The target is an oxidoreductase-like protein from the Terrabacteria group, and the stretch we work with may be only one domain of it. Everything here, structures and outcomes alike, is computed by a structure prediction model; nothing has been measured in an assay.

Target sequence: MAKMMKAIVLPEFGGPELFLPAEVPAPGLLPGHIRIRPAATSVNSIDCRIRAGLMPQLAPKLPAILHGDVAGTVEAVGEGVTRFKPGDEVFALAGGIRDFDGALAELMLVTFYGQGRSSGQCLRNIQKRRLSHT

The site is mostly strand and loop. One patch is greasy: Ala7, Ile8, Leu104 and Ala105, with Phe19 and Pro21 nearby. Beside it runs an exposed strand, Ala39 to Ser42, leading into Val43. Charge sits around the edges, with Asp69 and Glu89 negative, Arg129 positive.

The binder is a 93-residue minibinder, our first template.

Starting binder: MEEVSLEELERLLEERGLSEAVRRGLEKLERERASGRVPPFKDPNIIIVFFYNVRPPGSIRIVALQVDRENGKGYLYYFDDFEEFAEWLRENL

In silico complex, binder last:
């Protein structure tokens, strides 16, 4: 039985009045991916343009979960992932484009293998205790 | 809605138990906006959204922070579920 999660879904392009709260299947793990529990996201102009349908080259398949900035914790790691482990604090500019859901959800799947796996996704490793050096 | 000065905002974030990951996310957003890497959405306001598990088992508190730099103030909006949060997004984006 698929695990469900809460999210904000965009069913069609347009204004923000189209955002809908929903329960959707939580993303399953894939090889080379990590699943993140978002703790923070932001509102960027690019997110709004994607919502409005003004960025066809980045357009997600709808219905979609938007917003690409994420800071959070690793909830689980997929096969082959050795650089991250559950509990790690990370941030990325990832998701909310094309086939990849964004941060307006309880869980978010992100690749860390870089450009060849997904355009527009970027994972940066936030080391534990990085805040002690900032 | 809570209207706070930016000084009081820092205190409220600590009082409300915000995680270091959330604080680092805010710092990252400020750095990326200053660098020009991410096009500015709207000056002078910044909107940041935080998600918390505030009540085991699995309850989520959502906080939207709107920072008005021209007036030196922040506005905190609290939501107990995604439905309330979606309504706020619809009205404020």
């Amino acid at each position: 039985m698929a695990k469900m999660m809460k999210a904000i879904v965009l069913p069609e392009f347009g204004g923000p009045e189209l955002f809908l709260p929903a329960e959707v299947p939580a993303p399953g793990l894939l090889p080379g991916h990590i699943r993140i529990r978002p703790a923070a996201t932001s509102v960027n102009s690019i997110d709004c343009r994607i919502r409005a349908g003004l960025m066809p080259q980045l357009a997600p398949k709808l219905p979609a979960i938007l917003h690409g900035d994420v800071a959070g914790t690793v909830e689980a790691v997929g096969e082959g992932v050795t650089r991250f482990k559950p509990g790690d604090e990370v941030f990325a500019l990832a998701g909310g484009i094309r086939d990849f859901d964004g941060a307006l959800a309880e869980l978010m799947l992100v690749t860390f293998y870089g450009q060849g796996r997904s355009s527009g996704q970027c994972l940066r490793n936030i080391q534990k205790r990085r805040l002690s050096h900032t | 809605m809570e209207e706070v000065s930016l000084e009081e905002l820092e205190r409220l974030l600590e009082e409300r138990g915000l995680s270091e990951a959330v604080r680092r996310g805010l710092e990252k957003l400020e750095r990326e906006r200053a660098s020009g890497r991410v096009p500015p959405f709207k000056d002078p306001n910044i909107i940041i959204v935080f998600f918390y598990n505030v009540r085991p088992p699995g309850s989520i508190r959502i906080v939207a922070l709107q920072v008005d730099r021209e007036n030196g103030k922040g506005y905190l909006y609290y939501f107990d579920d995604f439905e309330e949060f979606a309504e706020w997004l619809r009205e404020n984006l």

In its modelled complex, strand 2 of the binder pairs with the target's exposed strand, helix 3 covers the greasy patch, and helix 2 lies near the charged residues.

## Mutant 1: A21G, E83D, R90M

One change falls in helix 2 and two in helix 3. This mutant scores far below the template, which stays. In the template, Ala21 rests against target Glu89, Glu83 against Pro21, and Arg90 reaches Pro16, Glu17 and Phe19, with its side chain hydrogen-bonding to the backbone of Phe19. The mutant has no reliable modelled placement, so there are no new contacts to read. Methionine cannot replace arginine's charge or that hydrogen bond, which may be part of the problem.

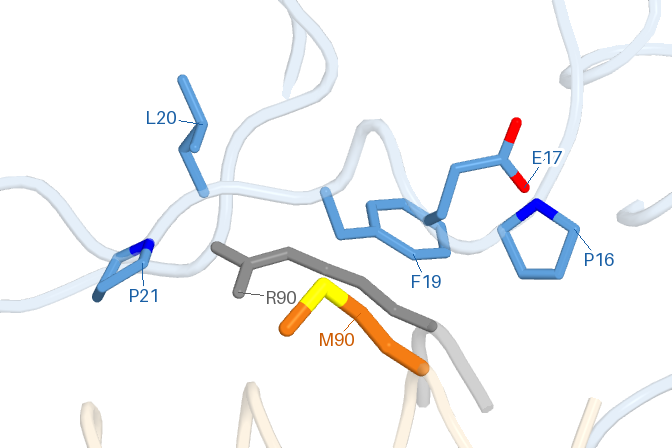
R90M beside target residues Pro16, Glu17, Phe19, Leu20 and Pro21, with the old side chain in gray, the new one in orange and the target in blue. Dashes in these pictures mark polar contacts in a single prediction; the text counts only contacts that most of the models share.

## Mutant 2: F51L, E83L, L93R

These changes touch strand 2, helix 3 and the C-terminal loop. Predicted affinity is much lower, and the template stands. Phe51 had covered target Pro38, Thr41 and Leu104, Glu83 had met Pro21, and Leu93 had met Pro16 and Val43. Again the model gives no dependable placement. Arginine at 93 puts a charge where a greasy side chain sat, a plausible cost, but the three changes can't be separated.

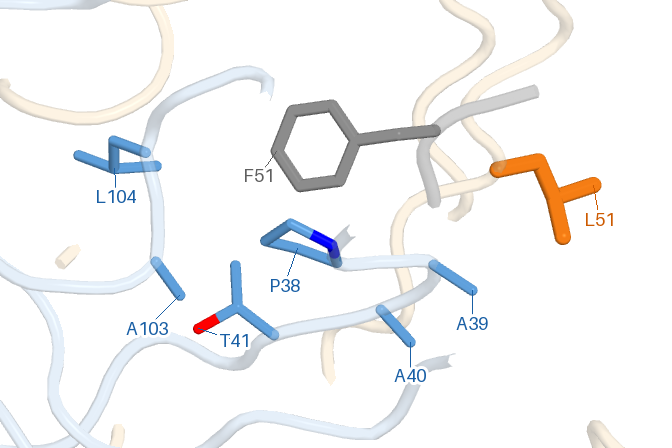
F51L, laid onto the earlier design's pose, near target residues Pro38, Ala39, Ala40, Thr41, Ala103 and Leu104.

## Mutant 3: R24Q, R31M

Both changes are in helix 2. The mutant scores level with the template, which we keep. Neither arginine has a steady target contact to lose. Gln24 brushes target Glu89 and Ile126, Met31 finds nothing lasting, and the pose shifts somewhat. With so little at stake at either position, a flat result seems reasonable.

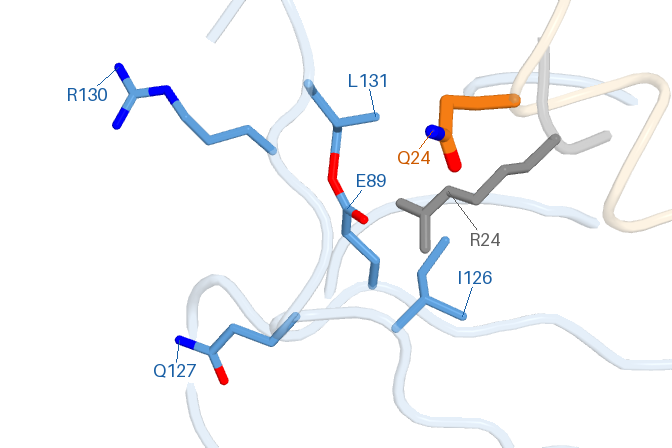
R24Q near target residues Glu89, Ile126, Gln127, Arg130 and Leu131.

## Mutant 4: E27Q, F51L, F82Q

Here we have one change each in helix 2, strand 2 and helix 3. The mutant is predicted to impair binding severely, so the template holds. Glu27 had no steady contact. Phe51 covered Pro38, Thr41 and Leu104, while Phe82 lay across target Lys6, Ala7, Ile8, Ala105 and Glu106. No trustworthy placement emerges for the mutant. Glutamine is polar, and probably a poor substitute for phenylalanine against that largely greasy patch, though F51L may also contribute.

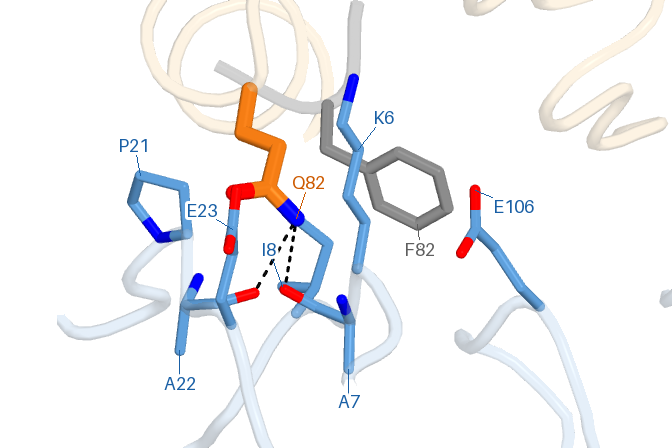
F82Q near target residues Lys6, Ala7, Ile8, Pro21, Ala22, Glu23 and Glu106.

## Mutant 5: F85M, R90A

Both changes are in helix 3. This mutant scores above the template and replaces it. Met85 keeps Ile8 but gives up Leu104. Ala90 keeps only Glu17, losing Pro16, Phe19 and the side-chain hydrogen bond. Meanwhile the pose shifts, and the backbone pairing with target Val43 passes from Ile47 to Ile48. The local contacts shrink, so they don't explain the gain; the new strand pairing may matter more.

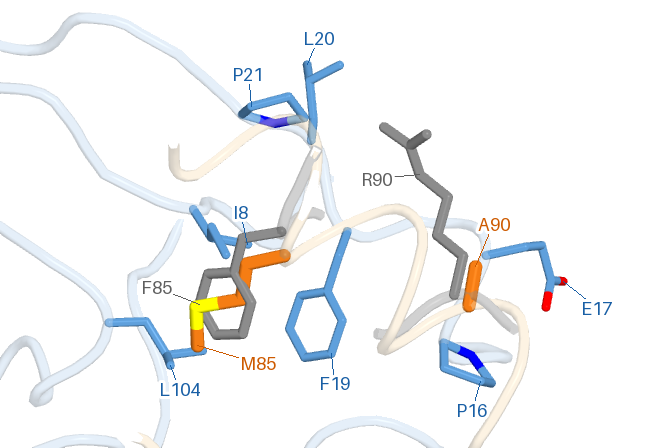
F85M and R90A near target residues Ile8, Pro16, Glu17, Phe19, Leu20, Pro21 and Leu104.

## Mutant 6: V38L, P39T, F41A

All three changes sit in the loop before strand 2. Predicted affinity is far higher, and this becomes the template. Leu38 grazes Asp69 where valine grazed Arg49; Thr39 lightly meets Val43, Asn44 and Ser45; Ala41 trades Cys48 for Val43. These are modest differences. The pose also shifts, and in helix 2 the binder's Arg24 and Lys28 now form salt bridges with target Glu89. Those opposite charges may help, but no single change can claim the result.

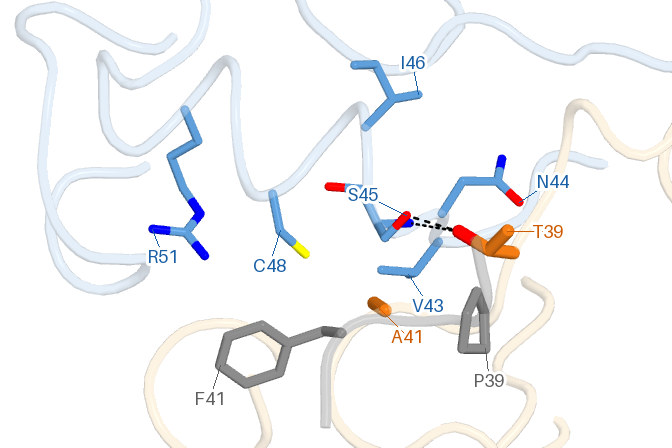
P39T and F41A near target residues Val43, Asn44, Ser45, Ile46, Cys48 and Arg51.

## Mutant 7: G25F, Y52I, L89M

The changes fall in helix 2, strand 2 and helix 3. The mutant is predicted to improve binding and is the new template. Gly25 only grazed Ala40 and Ala71; Phe25 lies against Ala40, Thr41, Ser42, Asp69, Val70 and Ala71. Ile52 keeps its backbone pairing with Ala39 but loses tyrosine's contact with Pro38 and its side-chain hydrogen bond to the backbone of Ala103. Met89 stays on Phe19. The salt bridges to Glu89 disappear, while the backbones of Glu20 and Ala21 now hydrogen-bond to that residue. Phe25's large greasy surface is the likeliest contributor.

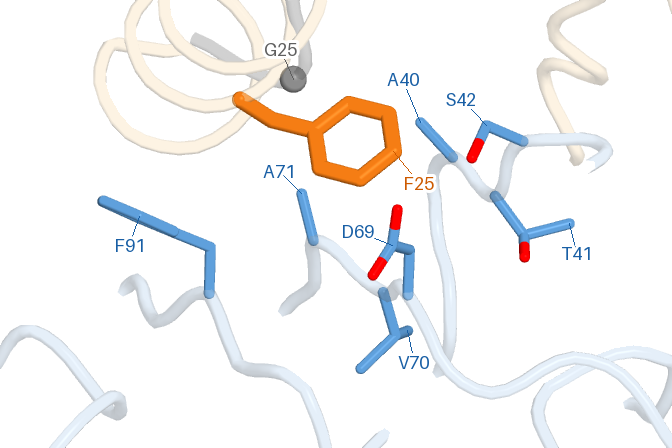
G25F, with the old binder laid onto the new pose, near target residues Ala40, Thr41, Ser42, Asp69, Val70, Ala71 and Phe91.

## Mutant 8: L18M, R24A, A86R

One loop change joins one in helix 2 and one in helix 3. This mutant scores below the template, which remains. Position 18 has no steady contact either way. Ala24 still meets Phe91 and no longer holds a positive charge near target Arg129. Arg86 adds Phe19 and Leu20 to alanine's contact with Pro21. On paper little is lost, so the contacts don't explain the drop.

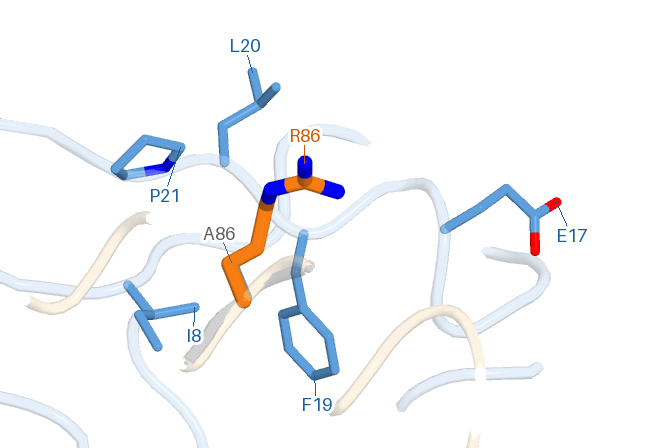
A86R near target residues Ile8, Glu17, Phe19, Leu20 and Pro21.

## Mutant 9: I48L, M85W, A86V

One change is in strand 2, two in helix 3. Predicted affinity is much lower, and the template stays. Ile48 had paired with Val43 through the backbone; Leu48 only grazes Thr41, Ser42 and Val43. Trp85 holds Ile8 and adds Phe19, while Val86 leaves Pro21 for Glu17. Helix 2 also loses Ala21's contact with Val90 and Val22's with Ala40. The lost strand pairing may be costly, even though Lys28 gains a salt bridge with Asp69.

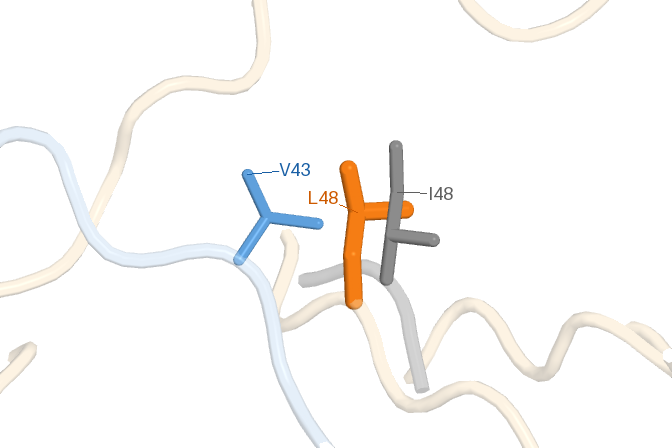
I48L near target residue Val43.

## Mutant 10: E20R, K28H

Both changes are in helix 2. The mutant comes out about even, and the template is unchanged. Glu20 had a salt bridge with target Arg129; Arg20 loses it, keeps the backbone hydrogen bond to Glu89 and leans on Ile126 instead. His28 stays against Phe91, as lysine did. Perhaps the new contact with Ile126 offsets the lost charge pair.

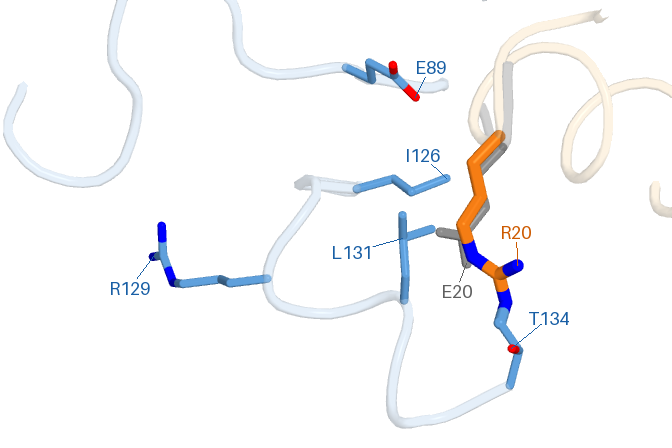
E20R near target residues Glu89, Ile126, Arg129, Leu131 and Thr134.

## Mutant 11: E20W, V49H, F82M

Helix 2, strand 2 and helix 3 each take one change. This mutant scores far below the template, which carries on. Trp20 spreads over Ala71, Glu89, Val90, Phe91 and Arg129, but the salt bridge and backbone hydrogen bond are gone, as are Ala21's contacts with Glu89 and Val90. His49 gains a hydrogen bond to Ser42. Met82 keeps Lys6, Ala7, Ile8 and Ala105 but drops Leu104. Tryptophan's bulk may be what disturbs the helix.

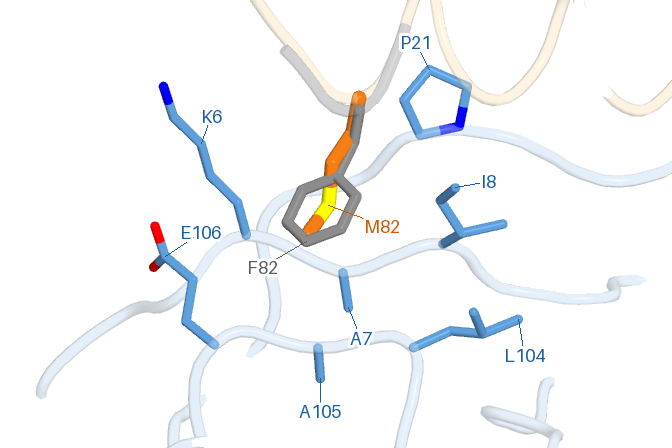
F82M near target residues Lys6, Ala7, Ile8, Pro21, Leu104, Ala105 and Glu106.

## Mutant 12: A21T, V22T, F50L

Two neighbors in helix 2 change, plus one residue in strand 2. The mutant is predicted to impair binding badly; the template stays. Thr21 swaps Glu89 and Val90 for Ala71, and its backbone hydrogen bond to Glu89 is lost. Thr22 lets go of Ala40. Leu50 keeps phenylalanine's contacts with Thr41 and Val43 and its backbone pairing, so the visible losses are in helix 2, where the more polar threonine may fit less well.

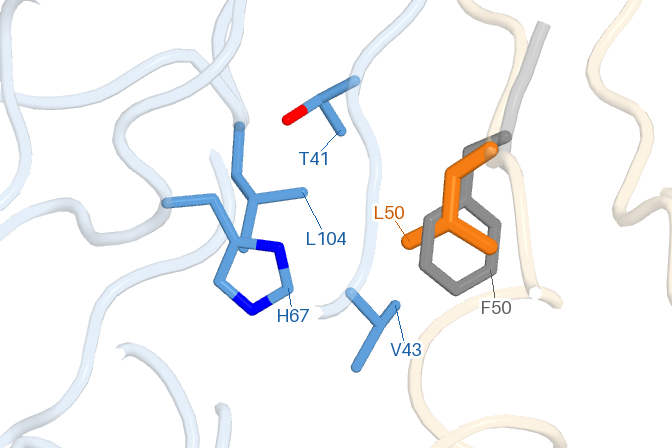
F50L near target residues Thr41, Val43, His67 and Leu104.

## Mutant 13: S19T, F50D, E83D

The changes sit in a loop, strand 2 and helix 3. Predicted affinity is far lower, and the template is kept. Thr19 meets Glu89 more firmly, and Asp83 still touches Pro21. Asp50, however, abandons Thr41 and Val43 and pairs with Ala39, while Ile48 moves its pairing from Val43 to Thr41. A charged side chain probably suits phenylalanine's place poorly.

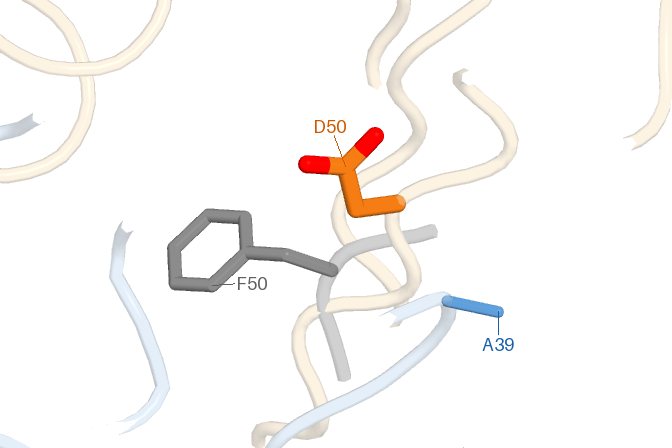
F50D, with the old binder laid onto the new pose, near target residue Ala39.

## Mutant 14: F25A, T39D, A90G

One change each lands in helix 2, the loop before strand 2, and helix 3. The mutant scores far below the template, which holds. Ala25 has no steady contact where Phe25 covered six target residues. Asp39 trades a backbone hydrogen bond to Ser45 for a salt bridge with Arg49, and Gly90 only skims Pro16 and Glu17. Losing phenylalanine's greasy surface is the likeliest cost, though it isn't tested alone.

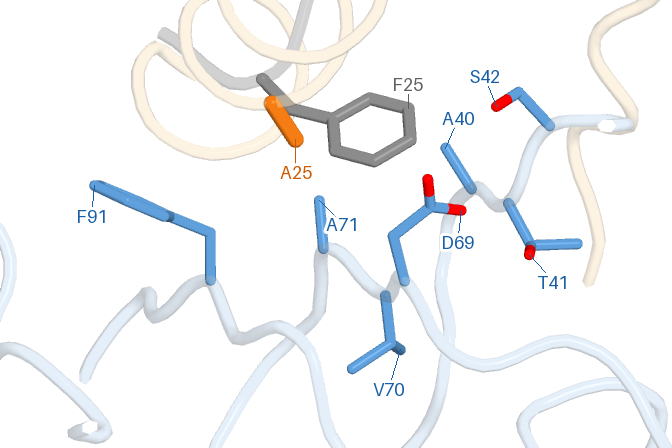
F25A near target residues Ala40, Thr41, Ser42, Asp69, Val70, Ala71 and Phe91.

## Mutant 15: E20R, P57D

One change is in helix 2, the other in a loop. Predicted affinity is lower, and the template remains. Arg20 keeps its backbone hydrogen bond to Glu89 but loses the salt bridge with Arg129, since two positive charges cannot pair. Position 57 touches nothing steadily before or after. E20R came out even beside K28H, so the lost salt bridge alone may not account for this drop.

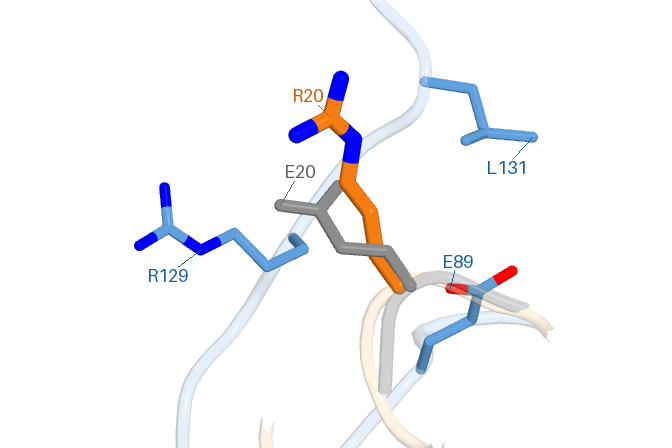
E20R near target residues Glu89, Arg129 and Leu131.

## Mutant 16: T39I, A41H, A90H

Two changes are in the loop before strand 2, one in helix 3. This mutant scores far below the template. Yet Ile39 keeps its backbone hydrogen bonding to Ser45, His41 gains Cys48, and His90 stays on Glu17 while its side chain hydrogen-bonds to the backbone of Phe19. The listed contacts grow rather than shrink, so they don't explain the result.

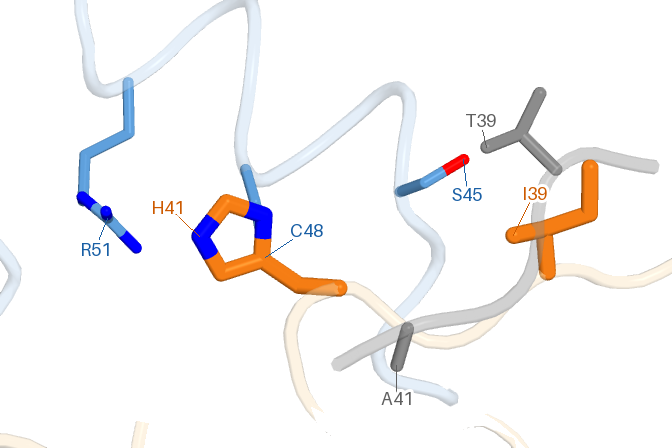
T39I and A41H, with the old binder laid onto the new pose, near target residues Ser45, Cys48 and Arg51.

## The best design

The best design is therefore mutant 7, carrying the changes of mutants 5, 6 and 7 together. It scores far above the starting binder, by prediction only.

Final sequence: MEEVSLEELERLLEERGLSEAVRRFLEKLERERASGRLTPAKDPNIIIVFFINVRPPGSIRIVALQVDRENGKGYLYYFDDFEEMAEWMAENL

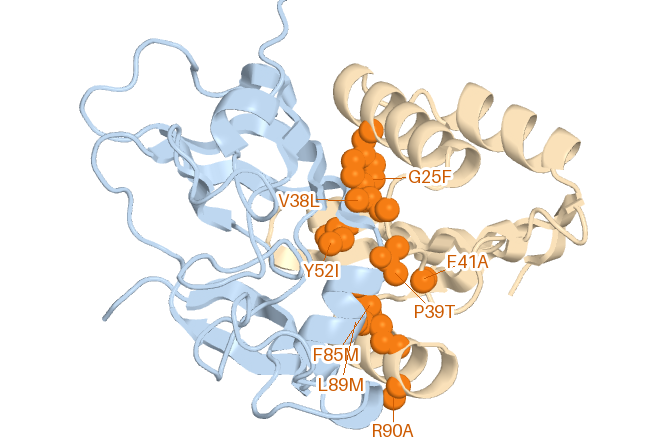
The whole final complex, target in pale blue and binder in pale orange, with side chains that differ from the start shown as orange spheres.

## What this target wants

The predictions favor a greasy face on helix 3. Keep phenylalanine at 82, over Ala7, Ile8 and Leu104: glutamine and methionine there both appear only in mutants that fall far behind. Methionine at 85 and alanine at 90 belong to a winning pair, and small alanine at 86 outlasts arginine and valine.

On helix 2, a large aromatic at 25 looks valuable against Ala40 to Ser42 and Asp69 to Ala71. Small Ala21 and greasy Val22 look worth keeping. Glu20 can pair with Arg129, but arginine there gives mixed results, so treat that salt bridge as useful rather than essential.

Strand 2 should keep its backbone pairing with Ala39, Thr41 and Val43, with isoleucine at 48 and phenylalanine at 50 and 51. In the loop before it, leucine, threonine and alanine at 38, 39 and 41 work as a set.

Avoid charge at 50, and be wary of bulk at 20 or 85. More contact is no guarantee of higher predicted affinity. Most of these changes came in groups, so each lesson is a lead to test singly.